# Fitting a small helical binder to a bacterial mRNA interferase

How do you cover an oily patch of protein when polar groups run all around it? Nonpolar side chains benefit from escaping water, while charges and hydrogen-bonding groups need a new partner when their water is taken away. That is the problem posed by our site on a bacterial mRNA interferase, an enzyme that cuts messenger RNA.

Here is the target: MTTPPKSGDVYLADFEPTRGSEQGRKRPVVVFQNINLAGFTSTRLCVPLTSNLNRRGLPGTCSIRKGEAGLPQESVALAFQMRAMDISRFEKRYGRLSQESLEQVANAILNALGISFD

And here is the starting binder, a miniprotein of 63 residues: NIRGLSEEEKKRVREKLYRRMRVAAREMEEVRKSDYYSEKAKRDILEELLTYYAILDSVAAVV

Co-folded model of the target and the binder:
């Protein structure tokens, strides 16, 4: 890994690296972390992505178009599943989200936290 | 939708985030000083609060 993961980066992440036989447990994630603290830790806050488009429109989600950040399929960011992951779980870097999509992820997180805009 | 907010509305959202961060920091201090929890429980609770704090901080940086 040549540069530290930072907000907007999209990686393939291994959710069960110790299980050996569970290759179906790898999912894309969006790193969503202020870099000031991230520079001193081996963990990053991540929002998982799914290609299950039945998840579109649910509270705490947003869509990311096919091809954005190098993603091979249209994807849904699941802000309600946001979690910390050790960067040792990160494999392929797909690319980085546009600022517009990063803001949509932030909007989904605000929604999941119950923070209104009024 | 963040993109549709005026600068004043963005300020209010940031203020809400900062207020929650201050509450979380206060809660972390109370846990550190407490005699109620085991050391393992303190570590677990502080980890959760720090994660919550970091989420708020990360959203505030985007707003």
């Amino acid at each position: 890994m040549t540069t530290p993961p930072k907000s907007g980066d999209v990686y393939l992440a291994d959710f069960e690296p110790t299980r050996g036989s569970e290759q179906g447990r790898k999912r894309p994630v969006v790193v969503f972390q202020n870099i000031n603290l991230a520079g001193f830790t081996s963990t990053r806050l991540c929002v998982p992505l799914t290609s299950n488009l039945n998840r579109r429109g649910l509270p705490g989600t947003c869509s990311i178009r096919k091809g954005e950040a190098g993603l091979p399929q249209e994807s849904v960011a699941l802000a309600f599943q946001m979690r910390a992951m050790d960067i040792s779980r990160f494999e392929k870097r797909y690319g980085r989200l546009s600022q517009e999509s990063l803001e949509q992820v932030a909007n989904a997180i605000l929604n999941a936290l119950g923070i209104s805009f009024d | 939708n963040i993109r549709g907010l005026s600068e004043e509305e963005k300020k209010r959202v940031r203020e809400k985030l900062y207020r929650r961060m201050r509450v979380a920091a206060r809660e972390m201090e109370e846990v550190r000083k407490s005699d109620y929890y085991s050391e393992k429980a303190k570590r677990d609770i502080l980890e959760e609060l720090l994660t919550y704090y970091a989420i708020l901080d990360s959203v505030a940086a985007v707003v």

Every structure and every verdict on binding here comes from computation, with no experiment behind it.

A target helix presents A106, I109, L110 and L113, with E103 and N107 alongside. The target's F32, Q33, N34, L45 and M82 adjoin it, as does the tail from I115 to D118. The binder brings an opening loop and two helices. A script picks the swaps, always in the binder, and each trial is compared with the working design, the best so far.

## 1. N1W

We begin with N1W, in the opening loop, and by the model the result is less likely to bind. The asparagine's backbone makes a hydrogen bond to target N107. Tryptophan instead lies against N107 and F117, while binder K16 loses a hydrogen bond to target S116. The new ring contacts apparently do not repay the lost polar ones. We keep the starting design.

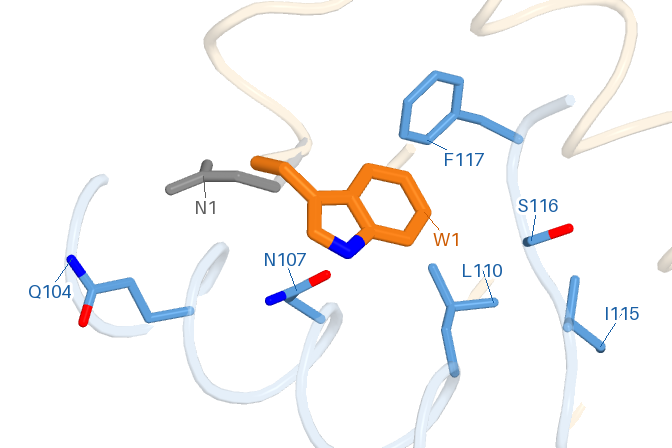
N1W near target N107, L110 and F117, with the old side chain gray, the new one orange and target residues blue. Throughout, dashed lines are the polar contacts of just the one model drawn; only those that persist from model to model count as bonds in the text.

## 2. I2F and R12E

Pairing I2F in the loop with R12E in the first helix leaves the predicted chance of binding about the same. Phenylalanine keeps isoleucine's contacts with target A106, N107 and L110 and reaches E103. Position 12 gives up only a glancing touch on target D118. Elsewhere, binder K16 and L17 replace L5 against target F117, and binder R3 loses its salt bridge to target E103. Gains and losses seem to cancel, and neither swap is kept.

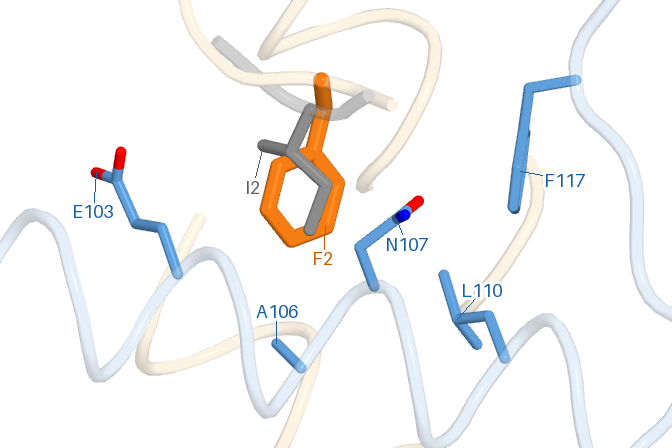
I2F beside target E103, A106, N107 and L110.

## 3. V63A

V63A shortens the binder's last residue, and the model rates it less likely to bind. Valine only grazes target L110, and alanine has no lasting contact. Yet binder V13 also lets go of L110, binder K16 stops resting on target I115, and the R3 salt bridge opens. Perhaps the valine's bulk helps seat the rest of the binder, so it stays.

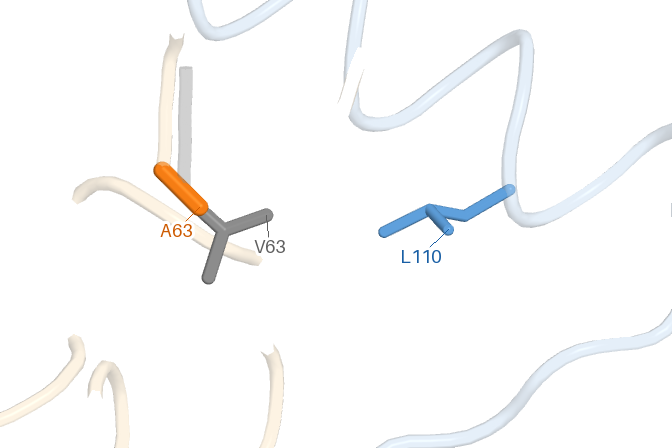
V63A beside target L110.

## 4. K16R and R20Q

K16R and R20Q, both in the first helix, lower the modelled likelihood of binding. Lysine lies along target I115, hydrogen-bonds to S116 and pairs with D118. Arginine retains only the bond to the S116 backbone. At position 20, glutamine loses both the bond to the target's L113 backbone and the contact with I115. Binder V13 and L17 come away from target L110 too. The helix seems to loosen, though we cannot say which swap is responsible. Both are dropped.

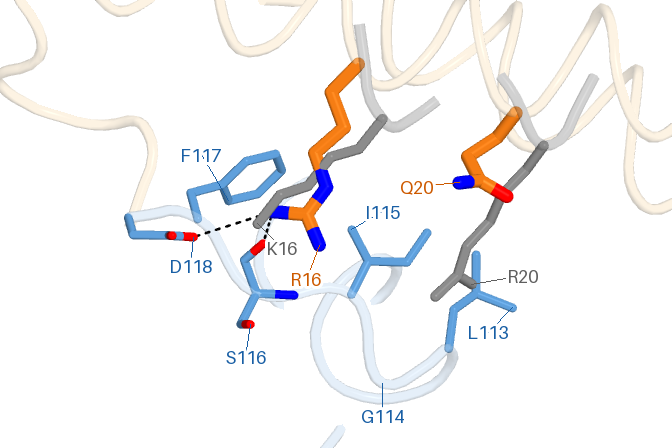
K16R and R20Q along the target stretch from L113 to D118.

## 5. R12D, S58I and V62A

Now R12D in the first helix joins S58I and V62A in the second, giving a design the model finds less likely to bind. Aspartate makes no steady contact. Isoleucine reaches target L45, but lacks the hydroxyl with which serine can bond to the target's N34 backbone. Alanine stays on target F32, trading E103 and A106 for L102 and a backbone bond to Q99. The lost bond to N34 is a plausible cost, but the swaps cannot be separated. None is kept.

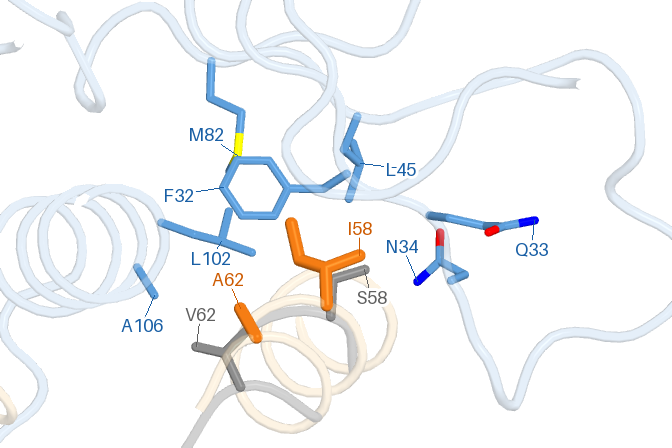
S58I and V62A near target F32, N34, L45 and L102.

## 6. L5M, A54P and V62E

With L5M in the loop and A54P and V62E in the second helix, the design is far less likely to bind, by the model. No reliable bound arrangement emerges, so we can only reason from the old contacts. Leucine rests on target F117, alanine brushes L45, and valine sits against F32, E103 and A106. Proline could disrupt the helix, and glutamate would bring a negative charge beside both F32 and the acidic E103. These remain suspicions, and we discard the set.

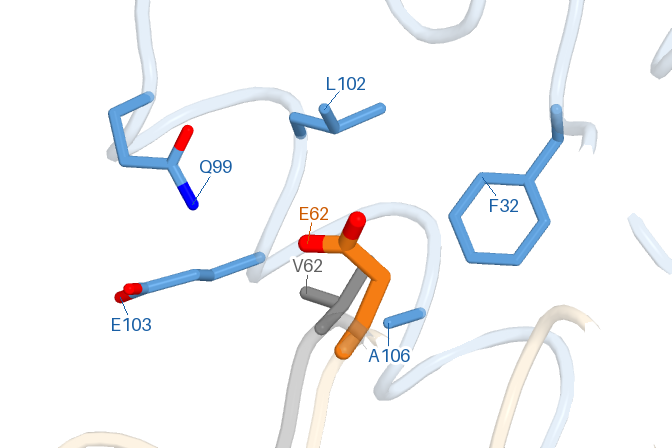
V62E with target F32, Q99, L102, E103 and A106.

## 7. K16S

K16S, alone in the first helix, makes no real difference to the predicted likelihood of binding. Lysine's contact with target I115, its bonds to S116 and its salt bridge to D118 all disappear, and serine simply rests against F117. So that elaborate network looks dispensable here, perhaps because water competes well for such polar groups. With no gain from serine, the lysine stays.

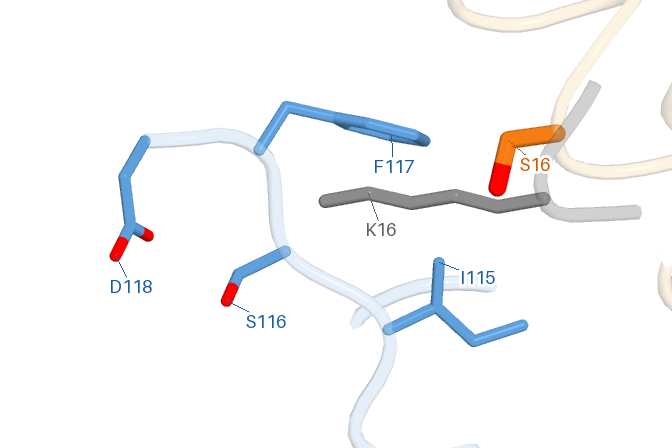
K16S beside target I115, S116, F117 and D118.

## 8. I2M, L56H and V63L

Take I2M in the opening loop, L56H in the second helix and V63L at the far end, and the model says the design is more likely to bind. Methionine gives up isoleucine's hold on target A106, N107 and L110. Histidine settles against target L113, which leucine only skimmed, and the new terminal leucine lightly touches A106 and L110.

Binder I55 also reaches target L113, binder K10 takes over from R3 in pairing with target E103, and binder R12 bonds to the target's F117 backbone. Better coverage of L113 may help, but no single swap can claim the credit. All three enter the working design.

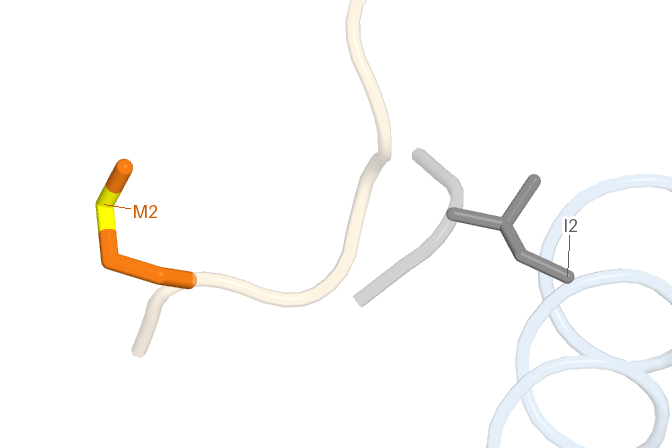
I2M, with the old binder laid onto the new pose and no target residue close enough to draw.

## 9. L50F

After L50F, in the second helix, the design is about as likely to bind as before, according to the model. Leucine has no regular partner on the target, and the longer phenylalanine just reaches target L37. So light a touch probably buries little surface. The working design is unchanged.

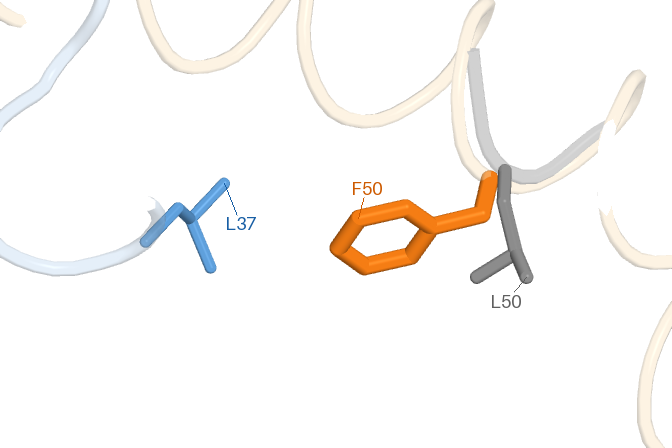
L50F near target L37.

## 10. E8A and L50F

Combining E8A in the first helix with L50F again leaves the modelled prospects of binding level. Neither residue at position 8 engages the target. This time the phenylalanine sits properly against target L37, still without a benefit, which suggests that this outlying contact matters little. Neither swap goes forward.

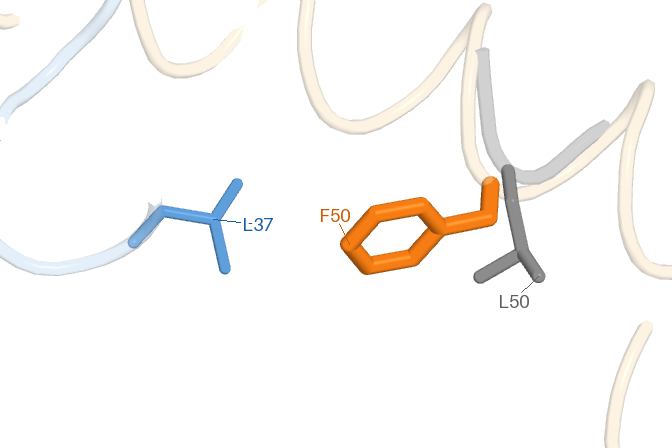
L50F and target L37 in the design that also carries E8A.

## 11. A41E and A54E

A41E and A54E put two glutamates into the second helix, and the predicted likelihood of binding rises. Position 41 stays clear of the target. Position 54, which brushed target L45, now brushes Q33 as well. These contacts do not explain the gain. The added negative charge might alter the binder's stability or its longer-range electrostatics, but that is conjecture. We carry both swaps forward.

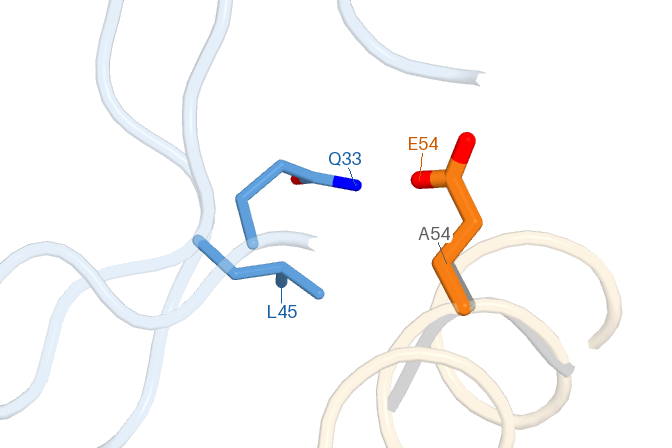
A54E near target Q33 and L45.

## 12. V59I and L63F

Enlarging two residues, with V59I in the second helix and L63F at the chain's end, makes the design less likely to bind in the model. Isoleucine meets the same target residues as valine, F32, I109 and L110, and phenylalanine presses on E103, A106 and L110. But binder L17 leaves target L110, and binder R20 and I55 lose their hold on target L113. The extra bulk may prop the binder away from the surface. We keep the smaller pair.

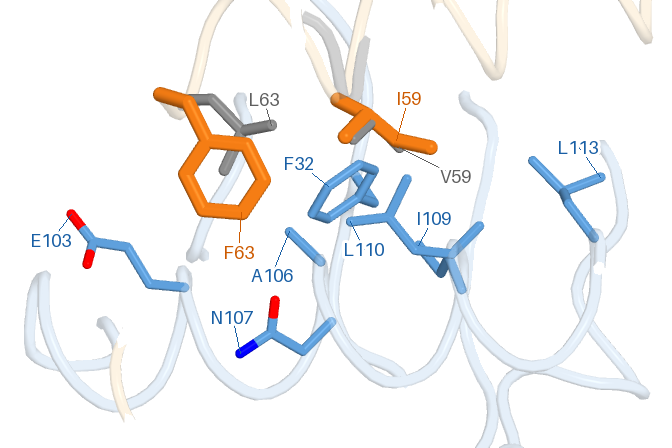
V59I and L63F among target F32, A106, I109 and L110.

## 13. L17Y and R20L

L17Y and R20L, a turn apart in the first helix, make binding far less likely by the model. Beforehand, leucine nestles between target L110 and I115, while arginine lies on I115 and bonds to the L113 backbone. Afterwards the model cannot place the binder with confidence. Tyrosine's large ring and hydroxyl may fit poorly in the leucine's oily niche, though this trial cannot separate that from the loss of arginine. Both swaps are set aside.

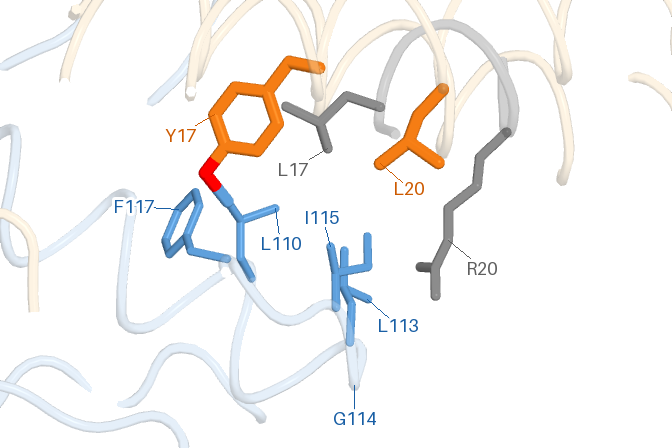
L17Y and R20L with target L110, L113, I115 and F117.

## 14. K16D and I55V

Next come K16D in the first helix and I55V in the second, and the computed likelihood of binding falls. Aspartate loses lysine's bonds to target S116 and scarcely meets I115. Valine still touches target L45, M82 and L113, with one carbon fewer than isoleucine. Since serine was tolerated at position 16, the lost bonds are an incomplete explanation. A negative charge near target D118, or thinner packing at position 55, could contribute. We keep neither.

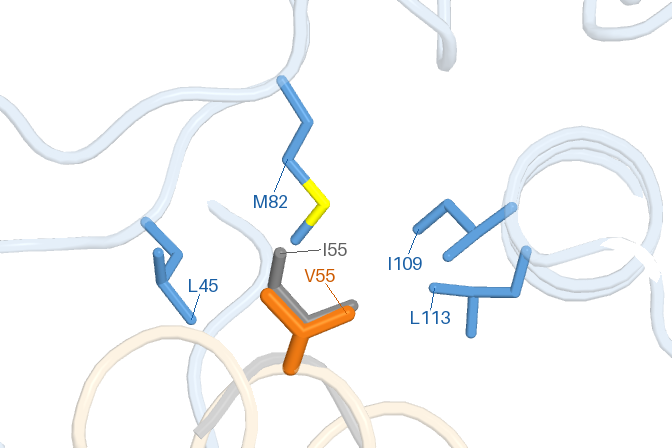
I55V among target L45, M82, I109 and L113.

## 15. R12H

The model sees R12H, in the first helix, as neither more nor less likely to bind. In the working design, arginine bonds to the backbone of target D118. Histidine finds no steady partner, and binder K16 also loses a bond to target S116. Once again, polar contacts with the tail appear to be expendable. Arginine stays.

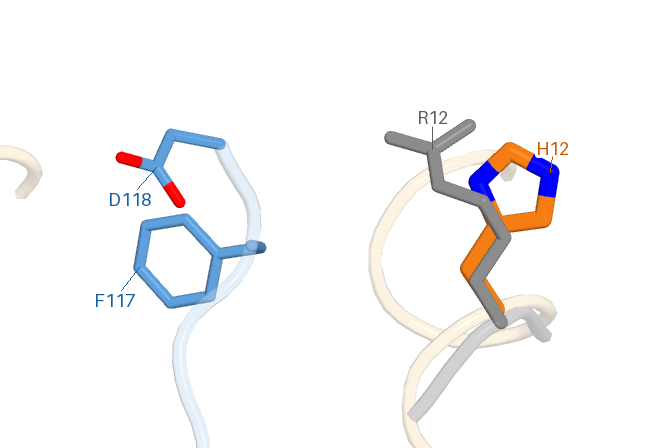
R12H near target F117 and D118.

## 16. G4K

G4K, in the opening loop, gives a design that is more likely to bind, by the model. Neither glycine nor lysine holds on to the target. The change shows up at binder N1, which now bonds to the backbone of target S63 and rests against Q104. Glycine is unusually flexible, so replacing it may favor a loop shape that puts N1 within reach. G4K joins the working design.

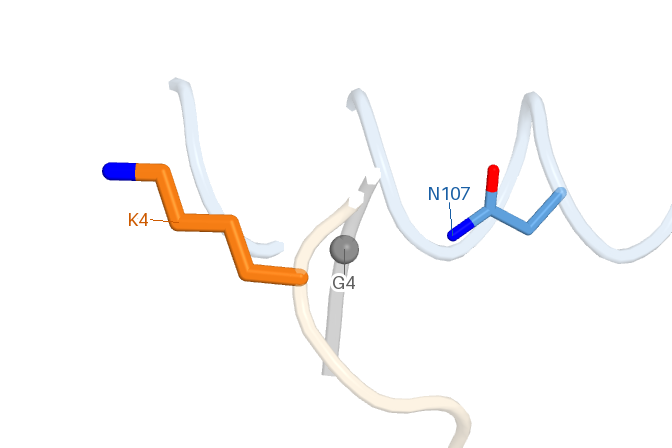
G4K near target N107.

## 17. R20I

With R20I in the first helix, the predicted chance of binding holds steady. Isoleucine cannot make arginine's bond to the target's L113 backbone, but it preserves the contact with I115. Covering I115 may be the more useful job, since the earlier glutamine lost that contact in a design that fared worse. This also shifts suspicion in trial 13 toward the tyrosine, without proving the case. The working design keeps arginine.

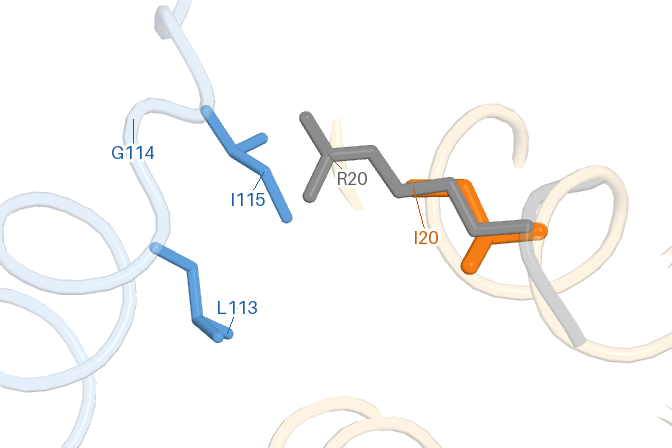
R20I beside target L113, G114 and I115.

## 18. I55D

I55D, in the second helix, leaves the design far less likely to bind in the model's view. Isoleucine lies against target L45 and M82, whereas aspartate keeps only L45. Further along the helix, binder S58, V59 and A61 lose their packing against target Q33, F32 and N34, respectively. A carboxylate in this oily spot would shed water with no charged partner in return, which probably unsettles the helix's fit. We keep isoleucine.

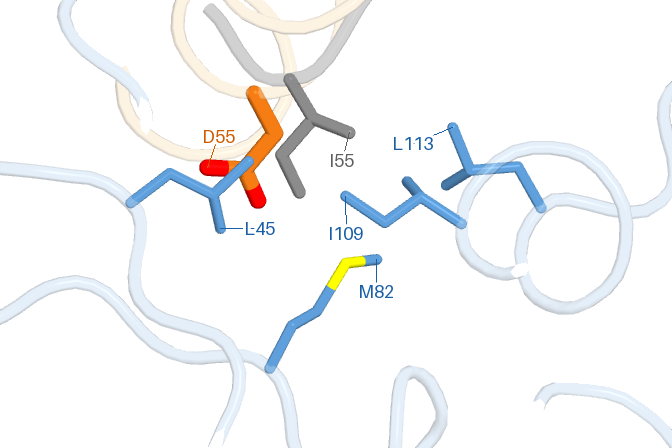
I55D among target L45, M82, I109 and L113.

## 19. N1M

N1M, at the tip of the opening loop, lowers the model's expectation of binding. Asparagine bonds to the target's S63 backbone and touches S63 and Q104. Methionine makes no lasting contact, and its neighbor M2 slips off target F117. New bonds from binder R3 to target N107 and binder R12 to target D118 do not compensate. As with tryptophan, a larger, greasier residue seems to disturb the loop's polar anchoring. Asparagine stays.

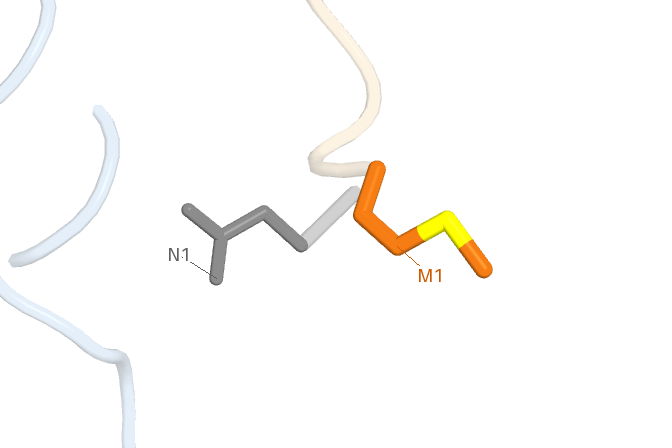
N1M, with the old binder laid onto the new pose and no target residue close enough to draw.

## What this target wants

The best design overall comes from trial 16 and carries I2M, G4K, A41E, A54E, L56H and V63L. By the model it is far more likely to bind than the start, and its interface is predicted with confidence.

Its sequence is: NMRKLSEEEKKRVREKLYRRMRVAAREMEEVRKSDYYSEKEKRDILEELLTYYEIHDSVAAVL

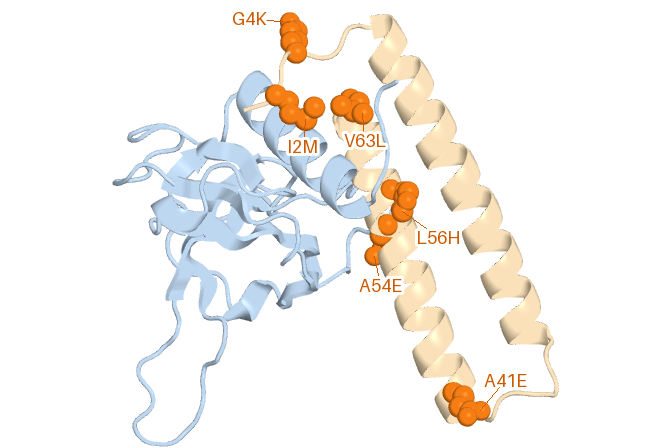
The whole final complex, with the target pale blue, the binder pale orange and side chains that differ from the start as orange spheres.

The predictions favor a core of moderately sized nonpolar side chains. Binder I55 covers target L45 and M82, binder V59 and V62 meet target F32, and binder V13 and L17 cover target L110, reaching F117 and I115. The evidence is most direct at position 55. Binder H56 against target L113 and leucine at position 63 belong to a favorable set, though neither was tested alone.

Around that core, the predictions favor asparagine at binder position 1 and lysine over glycine at position 4. Binder D57 and S58 bond to target N34, and binder K10 pairs with target E103, but their individual worth is untested. Positions 12, 16 and 20 each tolerate losing their hydrogen bonds to the target, although position 20 seems to want a side chain that covers I115.

The clearest things to avoid, on these predictions, are aspartate at position 55, a large greasy residue at position 1 and alanine at position 63. Combined swaps also argue for caution with tyrosine at 17, proline at 54, glutamate at 62 and extra bulk at 59 and 63 together. What the model appears to reward is a snug oily center with a well-placed loop beside it.